Q: How does a nanobody grip a helical surface where greasy side chains lie among charged and polar ones? It has to cover the first kind without stranding the second away from water. That is the problem posed by NblA, a phycobilisome degradation protein from cyanobacteria.

The target sequence is: MLIREIVQQALKTRYLTREAEDQLRQLLRSKYDSQDLQAFMNLQNAVMEGQVQQESRPFLDNLLILRDDKLSCI

The starting nanobody is: EVQLVESGGGVVQPGGSLRLSCAASGFSVSNSALYWYRQAAGIERELIASIMPRDATLYVDSVKGRFTISRDNSENTMYLQMNSLRAEDTGLYYCAATDLGAPDISEKYWGQGTLVTVSS

Backbone model:
């Protein structure tokens, strides 16, 4: 499975699974072309901009929980 | 505390050479996707070279045979050797990195850029 195919699926579903992320790690350590690398970088941007939810990243709820933790000390 | 710091930019004549360095801290370059980008005036930042773990490299056609990306894991530093420089190589050069050993491969760290000017 190519990097560009994994990226297209994640963009379409707006979700990047842990399995897909692990596949990307392995493919990036092996052979890739410029189209695959551009696709990977586009996915990185989509996750950082909130267009794709990444299973392995802390959810927004985790950020709210950390904030509540600080407020509860007051 | 991830930091990338570029150095080695400057003014050089056409046909000359420069070597850029990108010193990393807060993560290891050995298991990272590492990139050089450049940005010419009026143009969006573009990837020009990449090096992955196990030293797999990729270059855009405009720099192939002239530029060489490399890294030194013991110094935690990436390099870009630029030979046969041309006026169109003028621009800000950025290093960027993703730590492939971290749980989050979507995060990309950026340096501040180093200016390369090729002028006669």
């Amino acid at each position: 499975m190519l990097i560009r195919e994994i990226v297209q699926q994640a963009l379409k579903t707006r979700y990047l699974t842990r399995e897909a992320e692990d596949q990307l790690r392995q493919l990036l350590r092996s052979k890739y072309d410029s189209q695959d690398l551009q696709a990977f970088m586009n996915l990185q941007n989509a996750v950082m901009e909130g267009q794709v939810q990444q299973e392995s990243r802390p959810f927004l709820d985790n950020l709210l929980i950390l904030r509540d933790d600080k407020l509860s000390c007051i | 505390e991830v930091q990338l710091v570029e150095s080695g930019g400057g003014v050089v004549q056409p046909g000359g050479s420069l070597r850029l360095s990108c010193a990393a801290s807060g993560f290891s370059v050995s298991n990272s996707a590492l990139y050089w980008y450049r940005q010419a005036a009026g143009i969006e930042r573009e990837l020009i070279a990449s090096i992955m773990p196990r030293d797999a490299t990729l270059y855009v056609d405009s720099v192939k045979g002239r530029f060489t990306i490399s890294r030194d894991n013991s110094e935690n530093t990436m390099y870009l050797q630029m030979n046969s420089l041309r006026a169109e190589d003028t621009g800000l050069y950025y290093c960027a990195a993703t730590d492939l050993g971290a749980p989050d491969i979507s995060e990309k760290y950026w340096g501040q850029g180093t200016l390369v000017t090729v002028s006669s």

A: We can compare each mutant with the parent sequence, meaning the best design so far. All structures and binding effects here are predicted by a model, and none is an experimental finding. Numbering runs sequentially along each chain, without an antibody scheme, and edits are always in the binder.

Q: What does Ile105 to Leu do in CDR3?

A: It ranks about the same, so Ile stays. Both isomers lie against the target's Glu21, Leu24, Arg25 and Phe40, with backbone hydrogen bonds to Glu21 and Gln44. The position of the branch seems to matter little.

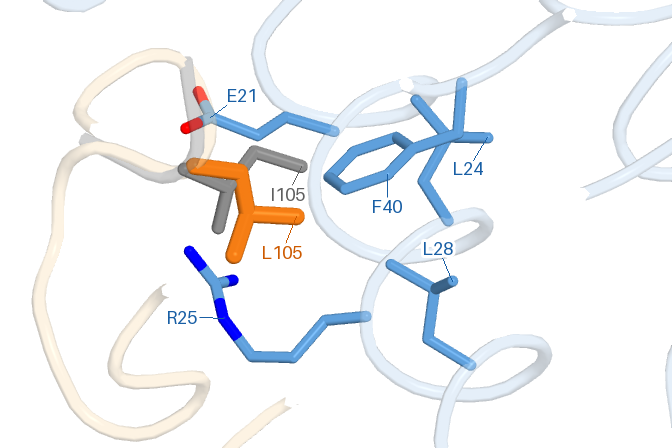
Ile105 to Leu, with the old side chain gray, the new one orange, and target residues including Leu24 and Phe40 blue. Here and below, any dashes link polar atoms that lie close in one sampled model; some don't hold up in repeat predictions, and the text doesn't count them.

Q: And Thr98 to Phe with Asp104 to Ser, both in CDR3?

A: The ranking hardly moves. Phe98 trades a hydrogen bond to target Gln44 for packing against Leu28 and Phe40. Ser104 removes a negative charge near target Glu21 but gives up the salt bridge to Arg57. Gains and losses may cancel, and neither edit is kept.

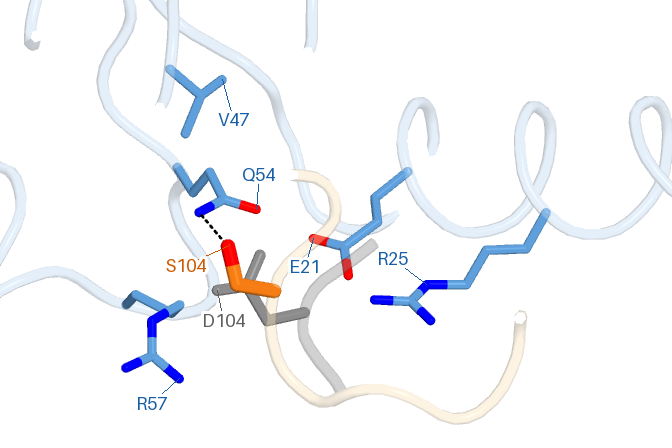
Asp104 to Ser, with target Glu21, Gln54 and Arg57.

Q: How does Ser106 to Asp fare in the same loop?

A: It ranks far lower. Serine touches target Val47 and hydrogen-bonds to Gln54, whereas the mutant cannot be placed reliably. A carboxylate is plausibly costly to bury beside nonpolar residues.

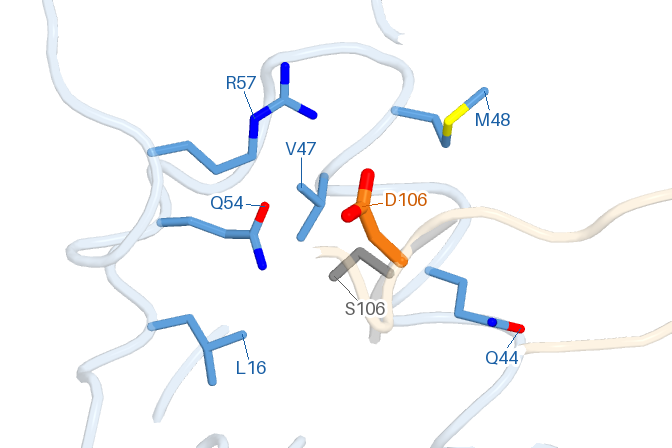
Ser106 to Asp, with target Leu16, Val47 and Gln54.

Q: What about Ser50 to Arg in CDR2?

A: That is expected to hurt. Serine hydrogen-bonds to target Tyr32, and a long, charged arginine may not fit there, though the mutant's modelled complex is too uncertain to confirm this.

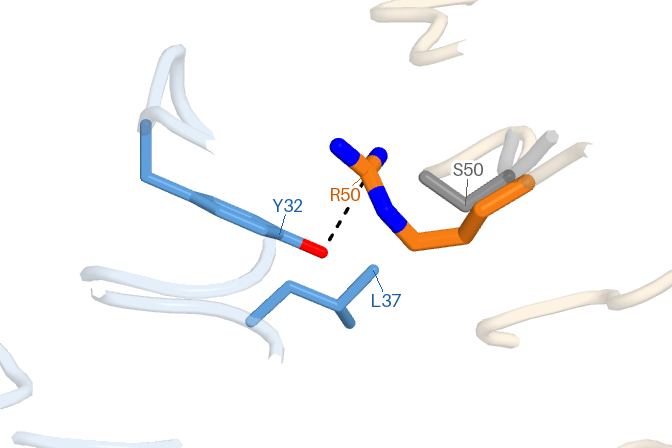
Ser50 to Arg, with target Tyr32 and Leu37.

Q: Suppose the edit is Ile105 to Ser?

A: The mutant is less likely to bind, by the model, and has no dependable placement. Serine is presumably too small and polar to replace isoleucine's packing against target Arg25 and Phe40.

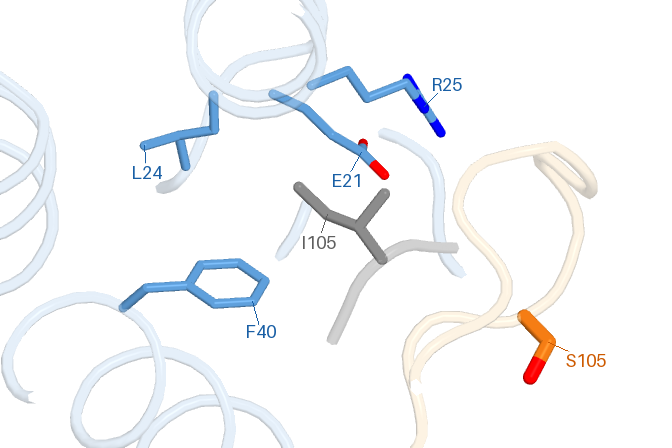
Ile105 to Ser, overlaid on the parent's pose, with target Arg25 and Phe40.

Q: What comes of Ser106 to Phe with Lys108 to Gln, also in CDR3?

A: Together they rank level with the parent sequence and are not kept. The ring reaches a broad target patch including Leu16, Phe40 and Leu43, but Gln108 only grazes target Gln44, where lysine rests. Hydrogen bonds to target Arg25 and Arg29 also disappear.

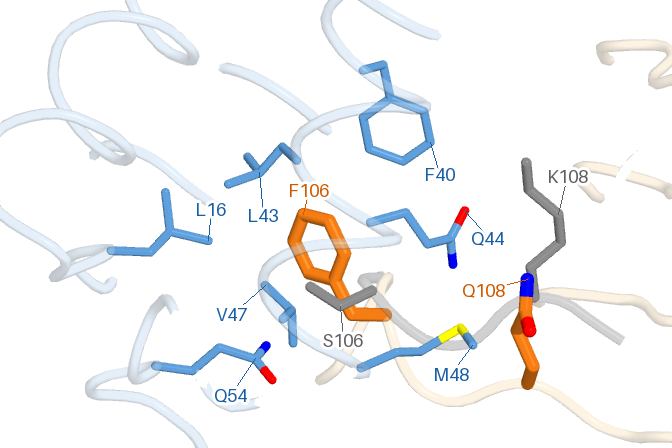
Ser106 to Phe and Lys108 to Gln, with target Phe40, Gln44 and Met48.

Q: And Thr98 to Leu?

A: It ranks worse, with no trustworthy arrangement of the complex. Leucine cannot make threonine's hydrogen bond to target Gln44. That is at most a partial explanation, since the mutant carrying Phe98 and Ser104 loses the bond too and holds its rank.

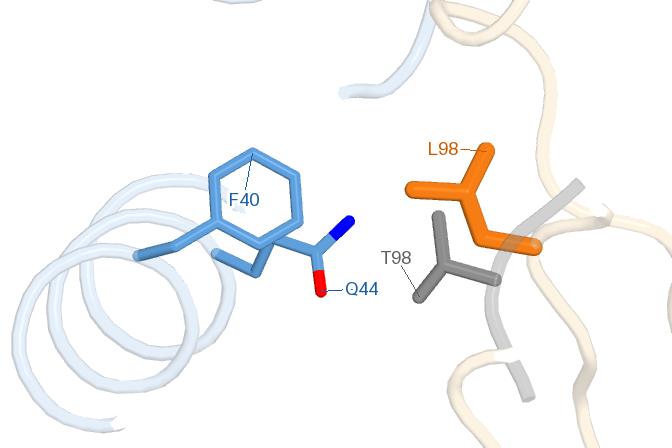
Thr98 to Leu, with target Phe40 and Gln44.

Q: How about Ile105 to His?

A: This is computed to be strongly unfavorable. The binder's position becomes uncertain, so I can only infer that a rigid, polar ring fits poorly where isoleucine lies among target Leu24, Arg25 and Phe40.

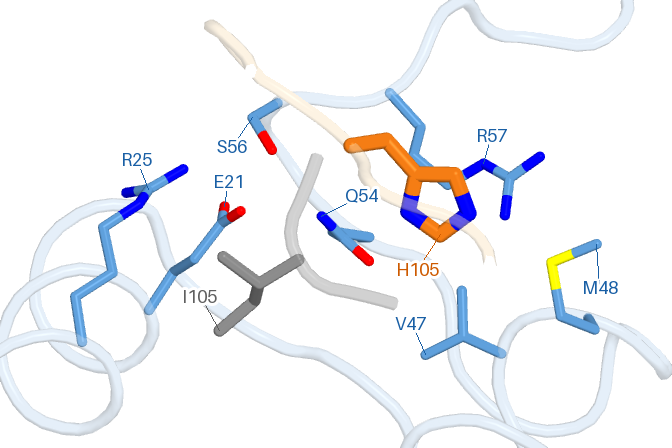
Ile105 to His, overlaid on the parent's pose, with target Glu21, Arg25 and Gln54.

Q: What does Ser106 to Phe do alone?

A: It ranks higher and becomes the parent sequence. Serine's hydrogen bond to target Gln54 goes, but the ring covers Leu16, Glu21, Phe40, Leu43, Gln44 and Val47. Burying this largely nonpolar patch probably outweighs the hydrogen bonds lost here and elsewhere. The comparison also suggests that Lys108 to Gln offsets the benefit in the earlier pair.

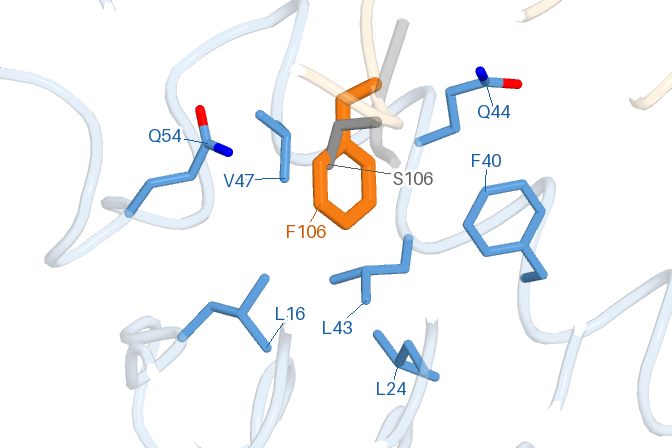
Ser106 to Phe, with target Leu16, Phe40, Leu43 and Val47.

Q: What about Met52 to Asn in CDR2?

A: It ranks far higher and is carried forward. Methionine leans on target Tyr32 and Leu37. Asparagine keeps the Tyr32 contact and hydrogen-bonds to the target backbone at Leu28 and Ser30, where a helix gives way to a loop. Helix ends often expose unpaired backbone groups, which likely suits a short amide. Binder Asn31 and Pro53 also regain contact with target Arg29.

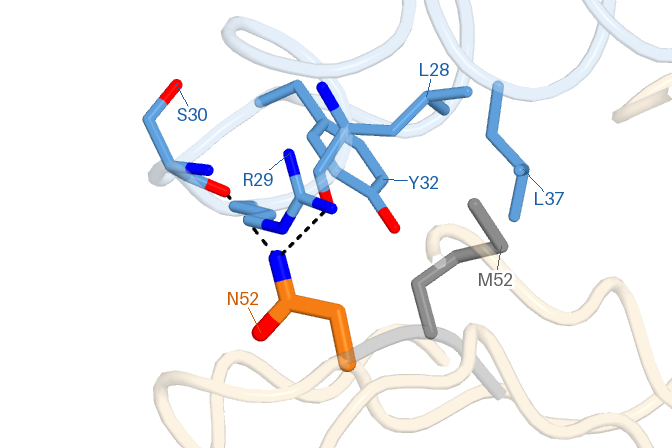
Met52 to Asn, with target Leu28, Ser30 and Tyr32.

Q: And Asn31 to Asp with Ala33 to Ile, in CDR1?

A: The pair is expected to help, and both join the parent sequence. Asp31 turns a hydrogen bond with target Arg29 into a salt bridge. Ile33 reaches target Leu28 and Phe40, whereas alanine has no consistent contact. Charge pairing, added nonpolar burial or both could be responsible.

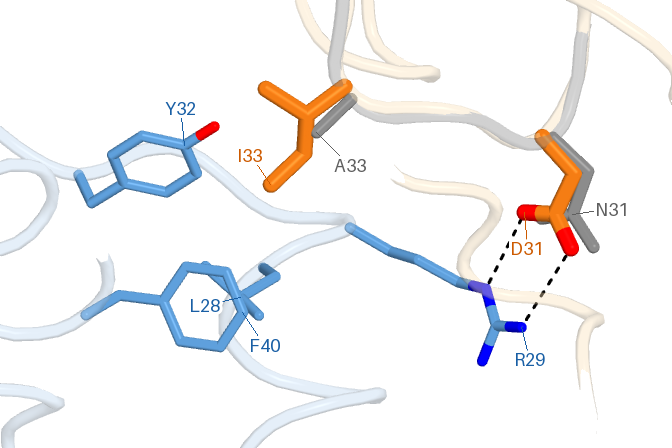
Asn31 to Asp and Ala33 to Ile, with target Leu28, Arg29 and Phe40.

Q: How does Ile105 to Glu compare?

A: It comes out about even, and Ile remains. Glutamate loses the contact with target Phe40 and sits near the like-charged Glu21, but it lies along Arg25 and forms a salt bridge with it, which may compensate.

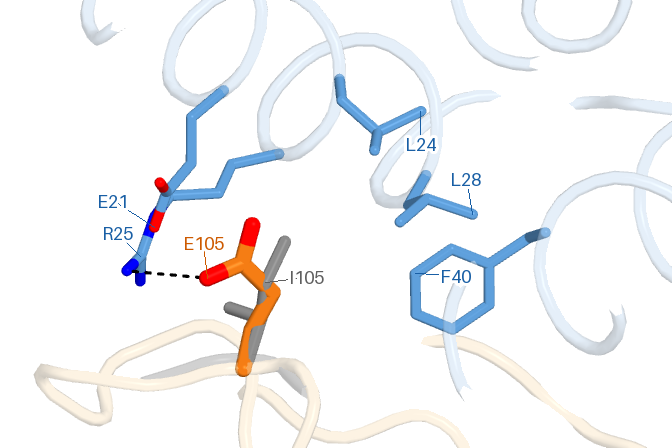
Ile105 to Glu, with target Glu21, Arg25 and Phe40.

Q: What about Leu58 to His in CDR2?

A: The computed effect is neutral, so Leu stays. Both side chains cover target Tyr32, Asp33, Ser34 and Leu37. Histidine adds a hydrogen bond to the Tyr32 backbone, perhaps only repaying the cost of taking its ring out of water.

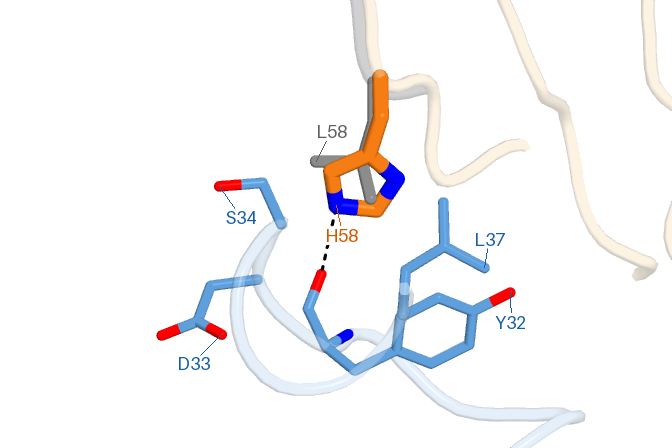
Leu58 to His, with target Tyr32, Asp33, Ser34 and Leu37.

Q: And Phe106 to His?

A: The rank is much the same, and Phe is retained. Histidine still covers target Leu16, Leu43 and Val47, losing Phe40 but hydrogen-bonding to Glu21. A more polar ring apparently serves when it finds a partner.

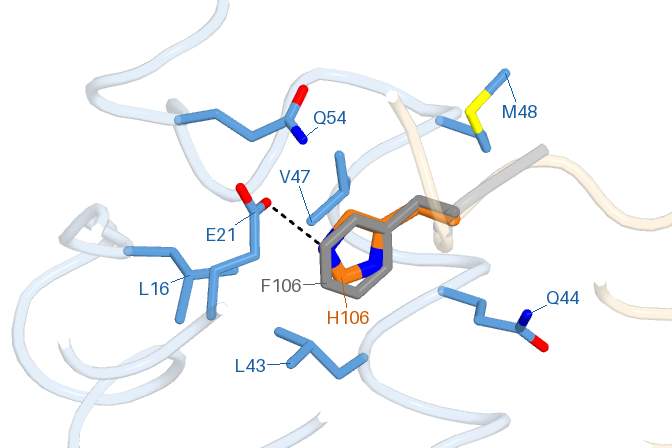
Phe106 to His, with target Leu16, Glu21 and Val47.

Q: What happens with Leu100 to Gln in CDR3?

A: It ranks neither better nor worse and is set aside. Like leucine, glutamine touches target Leu28. It gains a hydrogen bond to Tyr32, but the backbone bonds to target Arg25 and Arg29 go, as does binder Asp31's salt bridge. This looks like an even exchange.

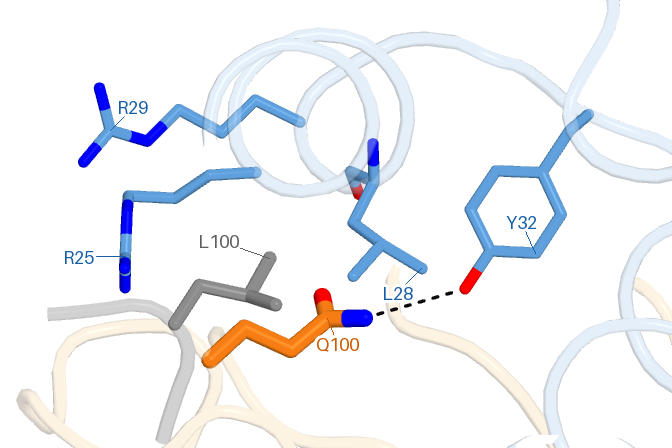
Leu100 to Gln, with target Arg25, Leu28, Arg29 and Tyr32.

Q: How does Asn52 to Glu fare?

A: It ranks lower, so Asn stays. Glutamate touches target Ser30 and Tyr32 but loses the backbone hydrogen bonds. It is longer and cannot donate to a carbonyl, which supports the idea that asparagine's amide matters.

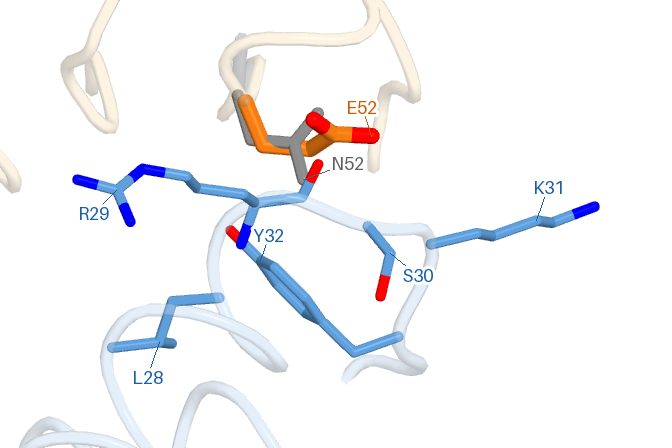
Asn52 to Glu, with target Leu28, Ser30 and Tyr32.

Q: What of Arg54 to Asn in CDR2 with Asp104 to Thr?

A: There is no appreciable change in rank, and neither is adopted. Asn54 largely lets go of target Arg29. Thr104 loses the salt bridge to target Arg57 and the contact with Leu60, possibly balanced by less repulsion from Glu21.

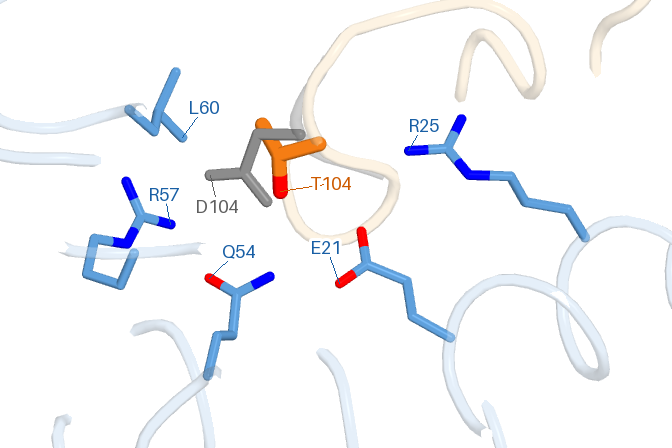
Asp104 to Thr, with target Glu21, Arg57 and Leu60.

Q: And Pro103 to Tyr in CDR3?

A: It roughly ties with the parent sequence, which stands. Packing shifts from target Leu63 to Leu60 while the backbone hydrogen bond to Arg25 persists, so the main chain may matter more here than the side chain.

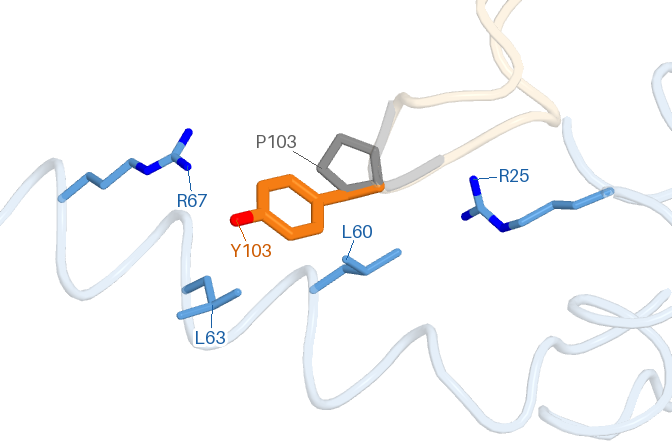
Pro103 to Tyr, with target Arg25, Leu60 and Leu63.

Q: What about Pro53 to Glu in CDR2 with Phe106 to Thr?

A: This mutant ranks about the same and is not kept. Glu53 only brushes target Arg29, which proline rests against. Thr106 covers less than the ring, keeping target Gln44 and Val47 and hydrogen-bonding to Gln54, while binder Ile105 regains contacts with target Glu21 and Leu24. The contacts do not fully explain why losing the ring costs so little.

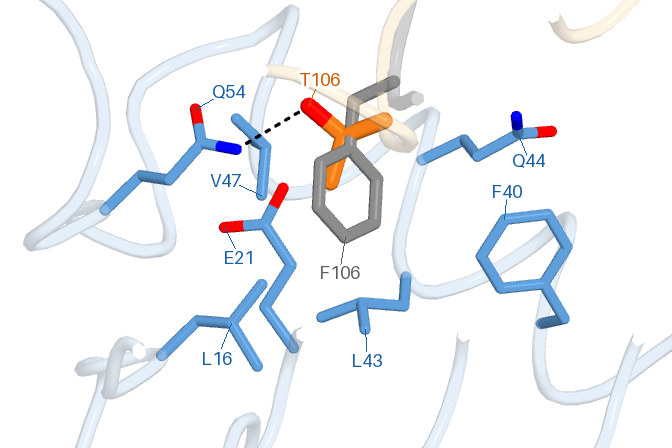
Phe106 to Thr, with target Gln44, Val47 and Gln54.

Q: Which design ranks best overall?

A: The one combining Ser106 to Phe, Met52 to Asn, Asn31 to Asp and Ala33 to Ile. It ranks far higher than the start, and its interface is predicted with confidence.

Its sequence is: EVQLVESGGGVVQPGGSLRLSCAASGFSVSDSILYWYRQAAGIERELIASINPRDATLYVDSVKGRFTISRDNSENTMYLQMNSLRAEDTGLYYCAATDLGAPDIFEKYWGQGTLVTVSS

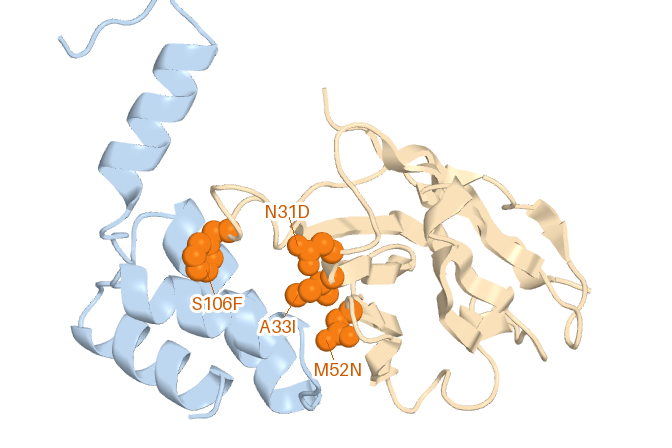
The whole final complex, with the target pale blue, the binder pale orange and side chains that differ from the start as orange spheres.

Q: So what does this target want from a binder?

A: The predictions most clearly favor a short amide at binder position 52, bonding to the target backbone at Leu28 and Ser30. At 106 they favor a ring over the target's Leu16, Leu43 and Val47, with Phe and His comparable, although Thr holds level alongside Glu53. In CDR1 they favor, as a pair, an acid at 31 facing target Arg29 and a branched nonpolar residue at 33 against Leu28 and Phe40.

Binder position 105 seems to need an open chain long enough to lie along target Arg25, as in Ile, Leu or Glu. The CDR3 backbone also holds that arginine, and binder Thr98 bonds to target Gln44. Positions 58, 100 and 103 accept the alternatives discussed without gain, so a new hydrogen bond is no guarantee of a higher rank.

The binder residues that the predictions disfavor are Asp at 106, Ser or His at 105, Glu in place of Asn at 52, Arg at 50 and Leu at 98.